# Nanobody substitutions against a bacterial (2Fe-2S)-binding protein

The target is a bacterial (2Fe-2S)-binding protein.

Target sequence: MPLLDVEGFGTIDADDGTRLVNAVRATGADIGHRCGGQAKCTTCRVTFSEGEPGPMTRAEYDKLAQTNALGDYRLACQIRVDRPMTVTPLMLAEEMGWDNPGPEPAADVEPEAQWHEREALASEE

Starting nanobody, numbered sequentially along the chain: EVQLVESGGGLVQTGDSLRLSCAASGSVISGNMVAWFRQAPGKQRELVARVAHNGKLFYADFAKVRFTISRDTAKQTVYLQMSSLRPEDTAVYYCAVFIGTDSYWGQGTQVTVSS

Folding the sequences together gives this model.
């Protein structure tokens, strides 16, 4: 079981393949997921100090490219915990002044659980 | 349009202090979360410190003894006071403000700490 360390909230053993946004929530962190894990709102932003995966889903890549944020952070709703990871959530509901972090994300990555090399995603017809 | 401009970086020696400033182009510092990040050569950006919308402070472990974040809402400016600087603090330092579901970032200011 890969270890997930969430800065400010501690470490948990995550089942291999657990959706990162849900593993972060399991530490007690109120990380944002205002769109319910659909890669639309970007409130599930994290930065990695260890274990950042290279590949991205199409939804993550497109959203980060549209907002000119590629390389700045990742979307926890689009990542599975498949290795030891250390992350910092950037948007916590209490600190942002929100009543709640958003609708509960599904257990599996949505809208599409397929990962591609960033170079392939950058190439388009 | 929100613009952020960092300043105050430079070349300093181990043990020195340095104060970074981040000036915002609008009245955005009060009521919003603001933060400093840094990016060292060969590493990804990492949080240094943040001020929540309600004024509560958070520091990364490496920063909590040596660095202080503060803000001057009248000047719409955020500061990072750094003391006891070490070579591993060498990085580009970025400020950010988080408004709604968006974030706005400055161009960054280089801090280089020599031994």
């Amino acid at each position: 079981m890969p270890l997930l360390d969430v800065e400010g909230f501690g470490t948990i053993d995550a089942d291999d393949g657990t959706r990162l946004v849900n593993a972060v929530r399991a530490t007690g962190a109120d990380i944002g997921h205002r769109c319910g894990g659909q890669a639309k709102c970007t409130t599930c932003r994290v930065t990695f100090s260890e274990g950042e995966p290279g590949p991205m889903t199409r939804a993550e890549y497109d959203k980060l490219a549209q907002t000119n944020a590629l390389g700045d952070y990742r979307l926890a709703c689009q990542i599975r915990v498949d290795r030891p990871m250390t992350v910092t959530p950037l948007m916590l509901a209490e600190e942002m002044g929100w009543d709640n972090p958003g609708p509960e994300p599904a257990a599996d990555v949505e809208p599409e659980a397929q990962w591609h090399e960033r170079e392939a995603l950058a190439s388009e017809e | 349009e929100v613009q952020l401009v960092e300043s105050g970086g430079g070349l300093v020696q181990t043990g020195d202090s340095l104060r970074l400033s981040c000036a915002a182009s609008g009245s955005v510092i009060s009521g919003n979360m603001v933060a400093w990040f840094r990016q060292a050569p060969g590493k990804q950006r990492e949080l240094v410190a943040r001020v929540a919308h309600n004024g509560k402070l958070f520091y990364a472990d490496f920063a909590k003894v040596r660095f202080t974040i503060s803000r001057d809402t009248a000047k719409q400016t955020v500061y990072l006071q750094m003391s006891s600087l070490r070579p591993e603090d060498t990085a580009v330092y970025y400020c950010a403000v988080f408004i709604g579901t968006d974030s706005y970032w400055g161009q960054g200011t280089q801090v280089t700490v020599s031994s």

All structures and binding outcomes here are predictions from a model of the interface, not measurements.

## S103D

What happens when aspartate replaces S103 in the binder's CDR3?

Result: The modelled interaction gets much stronger, and this candidate becomes the reference, the design that later substitutions build on and are compared with. The serine's hydrogen bond to target R45 becomes a salt bridge. Pairing opposite charges here appears to outweigh the loss of another salt bridge, between the binder's own framework R45 and target D72.

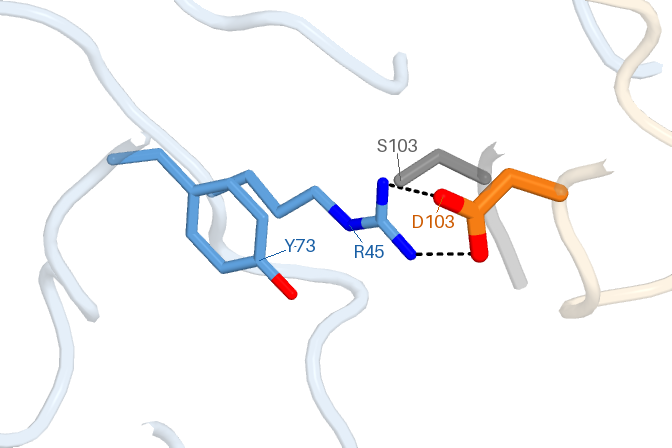
S103D beside target R45 and Y73, with the old side chain gray, the new one orange and target residues blue. Here and below, any dashes link polar atoms that lie close in one sampled model; a bond that most other predictions lack is treated as absent in the text.

## M33L

Can leucine stand in for M33 in the binder's CDR1?

Result: The candidate ranks lower, so methionine stays. M33 rests against target M96, while leucine touches both M96 and E95. Both side chains are hydrophobic, but the flexible, unbranched methionine may follow this surface more closely.

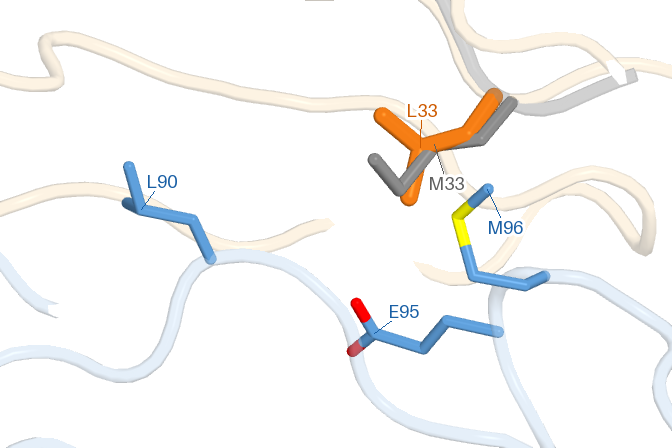
M33L with target L90, E95 and M96.

## F98Y

What does adding a hydroxyl to F98 in the binder's CDR3 do?

Result: The candidate is expected to be a stronger binder, and F98Y joins S103D in the reference. Either ring lies against target M91 and M96. Elsewhere, binder R45 regains its salt bridge with target D72, and binder F58 meets target T88. The hydroxyl has no evident partner, so the gain may reflect a small shift in how the nanobody sits.

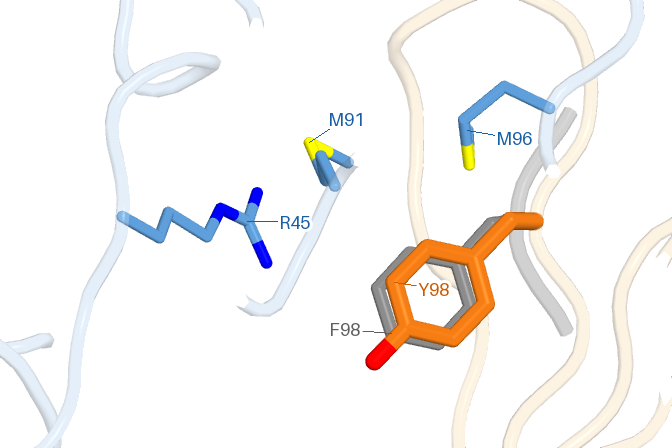
F98Y with target R45, M91 and M96.

## H53R

How does arginine fare in place of H53 in the binder's CDR2?

Result: The modelled interaction gets much weaker, and the reference is unchanged. Histidine hydrogen bonds to the backbone of target E94 and fits against E95, M96 and G97. Arginine retains only the backbone-to-backbone bond with E95 and the contact with M96, and binder Q44 loses touch with target D72. In this setting, the compact ring probably fits the end of the target helix better.

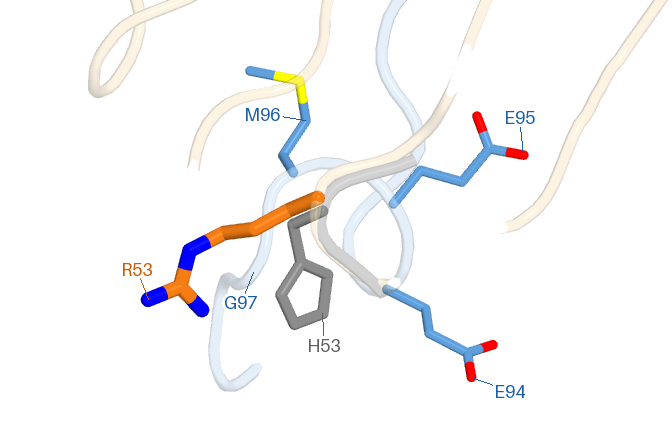
H53R with target E94, E95, M96 and G97.

## F58I

What if F58 in the binder's CDR2 becomes isoleucine?

Result: This candidate ranks far lower and is dropped. Phenylalanine lies against target E7 and T88, whereas isoleucine contacts E95 instead. Binder R50 also loses its hydrogen bond to the backbone of target P89, and binder Q44 its contact with target D72. The broad ring may help position the surrounding interface.

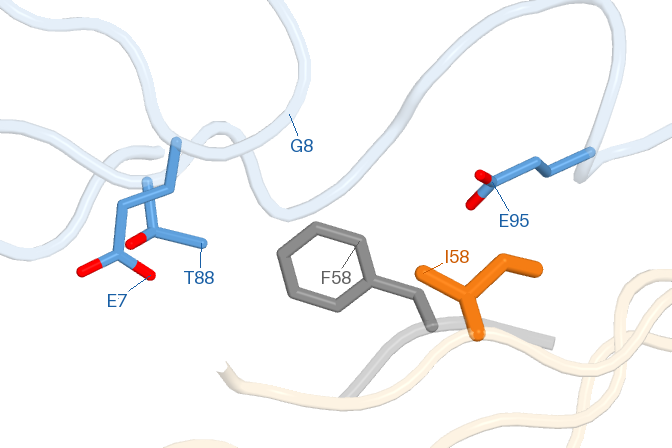
F58I with target E7, G8, T88 and E95.

## R50H

How does histidine compare with R50 in the binder's CDR2?

Result: A much weaker binder is expected, so R50 remains. Arginine hydrogen bonds to the backbone of target P89 and lies along E95, forming a salt bridge with it. The candidate cannot be placed reliably on the target, so its contacts are unknown. Histidine, shorter and mostly uncharged, probably cannot do the same work.

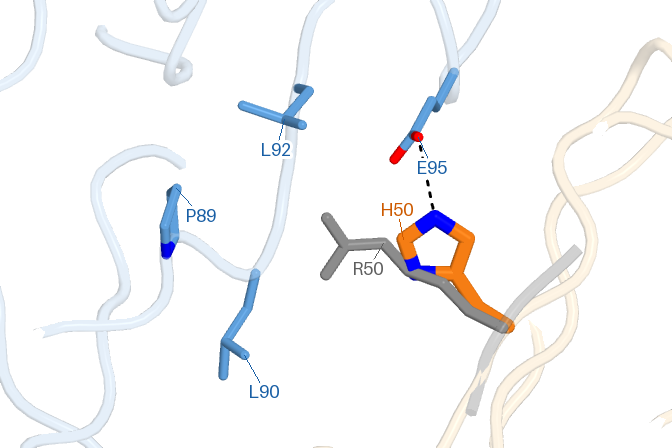
R50H with target P89, L90, L92 and E95.

## A52G/H53R/T101E

What comes of combining A52G and H53R in the binder's CDR2 with T101E in CDR3?

Result: The candidate ranks higher, and all three substitutions enter the reference. E101 keeps threonine's contacts with target T43 and W98 and adds packing and a salt bridge with target R34. G52 only grazes target E95, where alanine sits against it. R53 makes the same reduced contacts as it does alone, and binder Q44 again leaves target D72, but binder N54 now meets target E94.

Since H53R alone ranks far lower, its companions seem to offset or accommodate it. No single substitution can be given the credit.

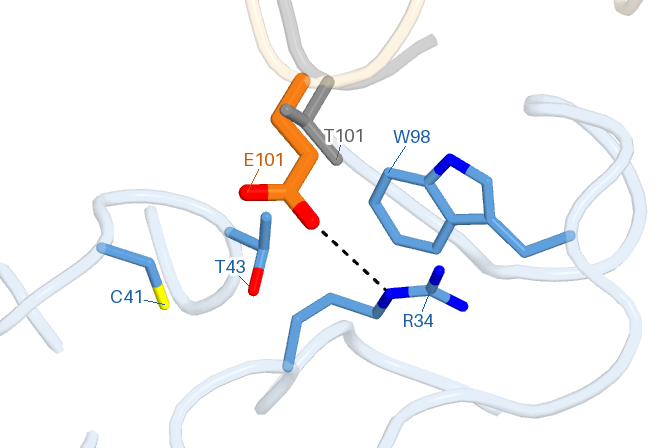
T101E with target R34, C41, T43 and W98.

## M33G

What follows from removing the side chain of binder M33?

Result: The modelled interaction weakens sharply, and the reference keeps M33. The contact with target M96 disappears, and glycine finds no stable replacement. Together with the leucine outcome, this suggests that the site favors a long, adaptable hydrophobic side chain.

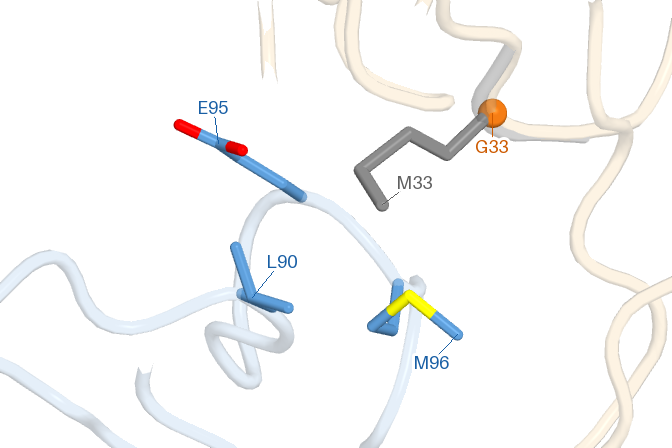
M33G with target L90, E95 and M96.

## R50Y/G52S/Y98F

How does the binder respond to tyrosine at 50, serine at 52 and a return to phenylalanine at 98?

Result: It ranks far below the reference, and none of the substitutions is kept. No dependable arrangement of the complex emerges. In the reference, R50 holds target P89 and E95, G52 skims E95, and Y98 covers M91 and M96. Losing arginine's charge is a plausible cause, but the three effects cannot be separated.

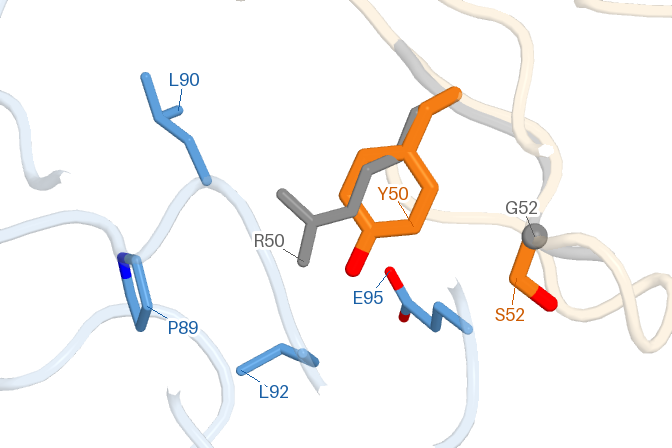
R50Y/G52S laid onto the reference's pose, with target P89, L90, L92 and E95.

## R50K

Can lysine take over from binder R50?

Result: The candidate is expected to bind more weakly, so arginine stays. Lysine preserves the packing and salt bridge with target E95 and the hydrogen bond to the P89 backbone. It adds a bond to the backbone of target L90, while binder Q44 gains contact with target G71. These contacts do not explain the decline, though arginine's flat, longer head may fit better.

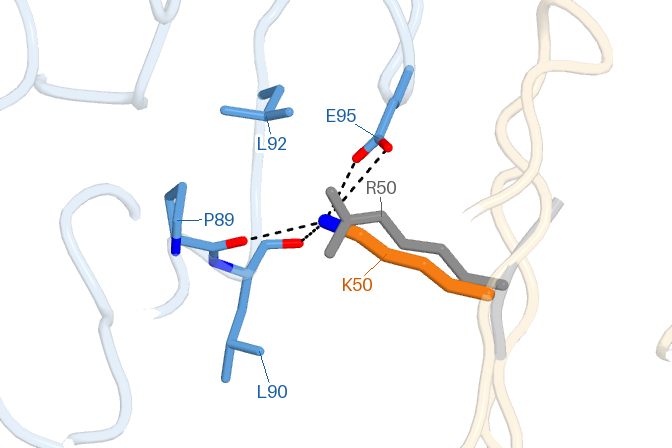
R50K with target P89, L90, L92 and E95.

## G52N/F58T/G100E

What happens with G52N and F58T in the binder's CDR2 and G100E in CDR3?

Result: The modelled interaction is far weaker, and the reference stands. The candidate's position on the target is uncertain. It lacks the ring that meets target E7 and T88, and it adds side chains where glycines approach target E95 and W98. Either lost packing or crowding could be responsible.

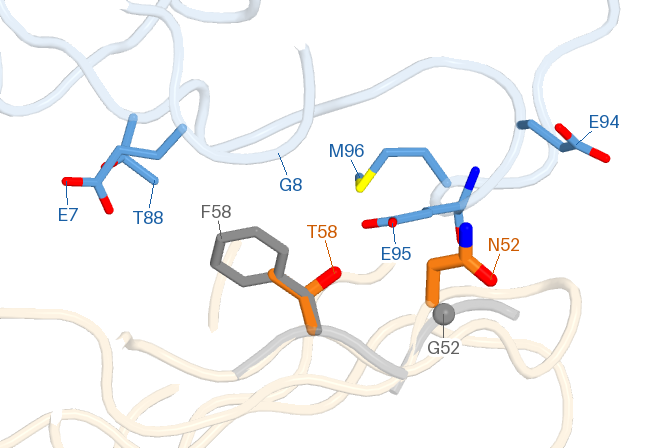
G52N/F58T laid onto the reference's pose, with target E7, G8, T88, E94, E95 and M96.

## K56S

What is the effect of shortening K56 in the binder's CDR2 to serine?

Result: The candidate ranks about level with the reference, which retains K56. Lysine makes only glancing contact with target E95, while serine hydrogen bonds to it. The new bond may simply balance the loss of a positive charge near the glutamate.

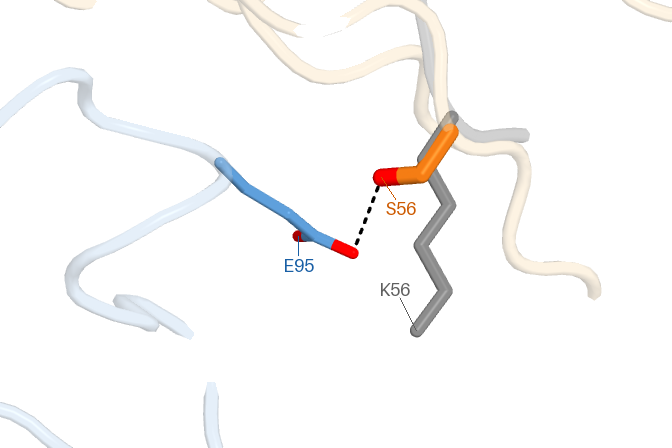
K56S with target E95.

## G52R

What does arginine do in place of binder G52?

Result: Predicted binding gets much weaker, so glycine is kept. G52 sits at the edge of contact with target E95, and the arginine candidate yields no trustworthy complex. Although its charge complements the glutamate, there may be too little room for so large a side chain.

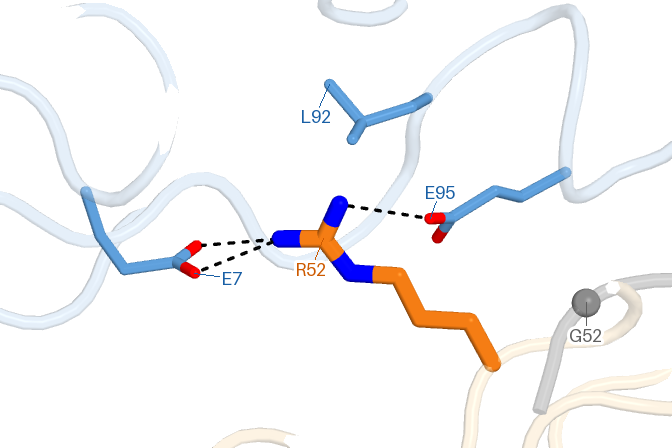
G52R with target E7, L92 and E95.

## G52A/Y98F/E101D

What if the binder regains A52 and F98 while E101 shortens to aspartate?

Result: The candidate ranks much lower and is set aside. Its contacts cannot be assigned with confidence. The substitutions add a methyl near target E95, remove the hydroxyl from the ring against target M91 and M96, and shorten the acid that reaches target R34. These conservative changes may add up, but their shares are unknown.

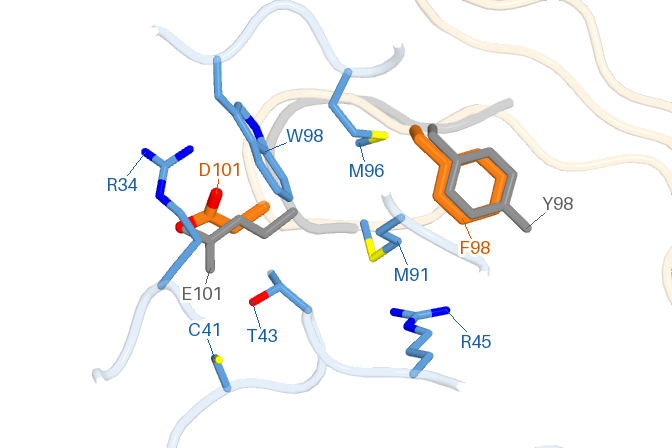
E101D/Y98F with target R34, C41, T43, R45, M91, M96 and W98.

## R50V/Y98F/E101P

How does the binder fare with valine at 50, phenylalanine at 98 and proline at 101?

Result: It is expected to be a far weaker binder, and nothing carries forward. The model settles on no clear binding position. Valine and proline cannot form the reference's salt bridges with target E95 and R34, proline may distort CDR3, and Y98F undoes an earlier gain. Any of these could contribute.

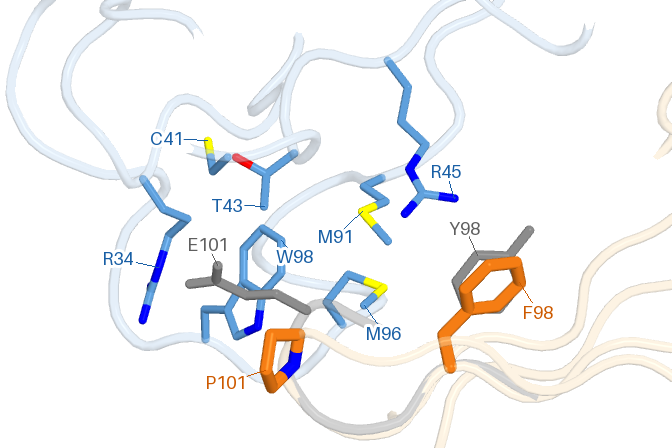
E101P/Y98F laid onto the reference's pose, with target R34, C41, T43, R45, M91, M96 and W98.

## E101Y

How does tyrosine compare with binder E101?

Result: The modelled interaction is essentially unchanged, and E101 stays. Tyrosine lies against the same target residues, R34, T43 and W98, without the salt bridge to R34. A negative charge therefore seems dispensable here, perhaps because the ring's larger surface compensates.

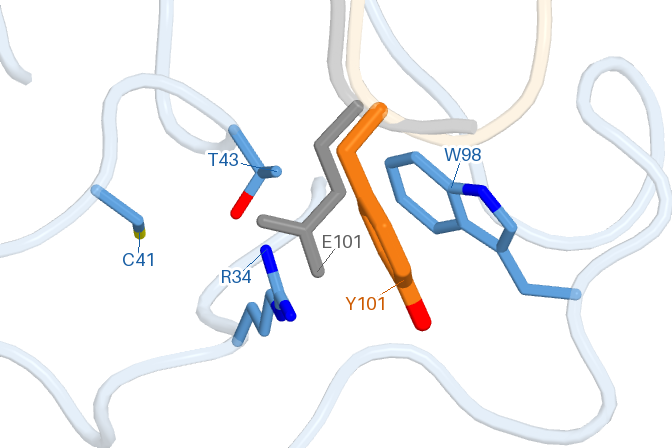
E101Y with target R34, C41, T43 and W98.

## N54D/Y98R/G100E

What comes of placing charges at binder positions 54, 98 and 100?

Result: The candidate falls far below the reference in rank and is not adopted. No reliable complex is predicted. In the reference, N54 touches target E94, Y98 meets M91 and M96, and the G100 backbone bonds to target W98. An acid beside E94 or a charge against the methionines could be unfavorable, though neither is tested alone.

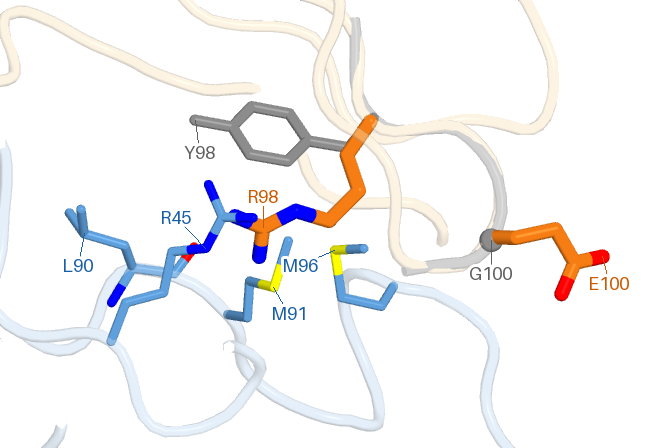
Y98R/G100E laid onto the reference's pose, with target R45, L90, M91 and M96.

## G100L

What happens when leucine replaces G100 in the binder's CDR3?

Result: The modelled interaction gets weaker, so G100 remains. The backbone hydrogen bond to target W98 survives, and leucine adds no contact. The contacts leave the drop unexplained, though the loop may favor glycine's backbone freedom.

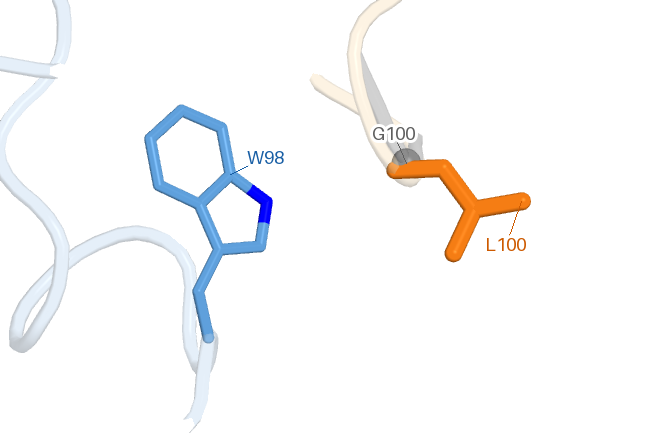
G100L with target W98.

## F58K

Can lysine serve in place of binder F58?

Result: This candidate ranks lower, and phenylalanine is retained. The ring's packing against target E7 and T88 dwindles to a light touch, and lysine forms no salt bridge with E7. As with isoleucine, the loss of a flat aromatic surface is a likely cause.

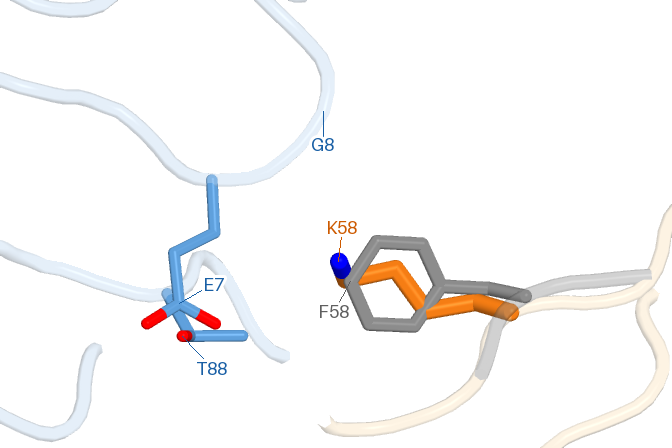
F58K with target E7, G8 and T88.

## A52G/H53R/F98Y/T101E/S103D

The best design overall carries these five substitutions. It ranks far above the starting nanobody, and its interface is predicted with confidence.

Final sequence: EVQLVESGGGLVQTGDSLRLSCAASGSVISGNMVAWFRQAPGKQRELVARVGRNGKLFYADFAKVRFTISRDTAKQTVYLQMSSLRPEDTAVYYCAVYIGEDDYWGQGTQVTVSS

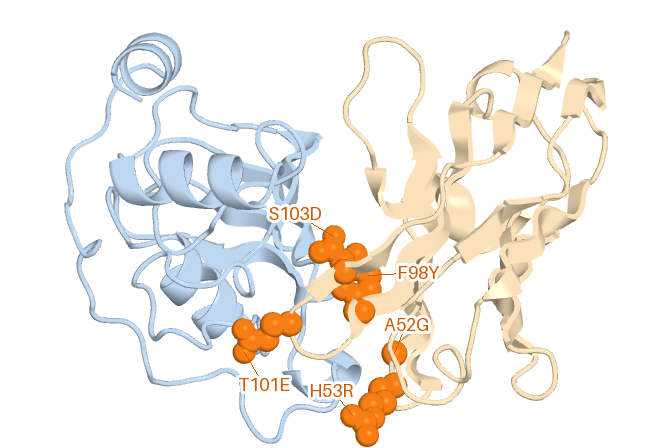
The final complex, with the target pale blue, the binder pale orange and side chains that differ from the start as orange spheres.

## What does this target want from a binder?

In CDR3, the predictions favor aspartate at 103 to pair with target R45, and tyrosine at 98 against target M91 and M96. Binder position 101 accepts glutamate or tyrosine across target R34, T43 and W98.

In the other loops, they favor a flexible methionine at 33 against target M96, arginine at 50 to reach target E95 and the P89 backbone, and phenylalanine at 58 over target E7 and T88. Binder position 56 takes lysine or serine about equally well.

The predictions disfavor replacing binder M33, R50 or F58, even with the similar residues tried, and adding bulk at G52 or G100. Arginine at binder position 53 depends on context: it ranks far lower alone and is favored only in the company of A52G and T101E.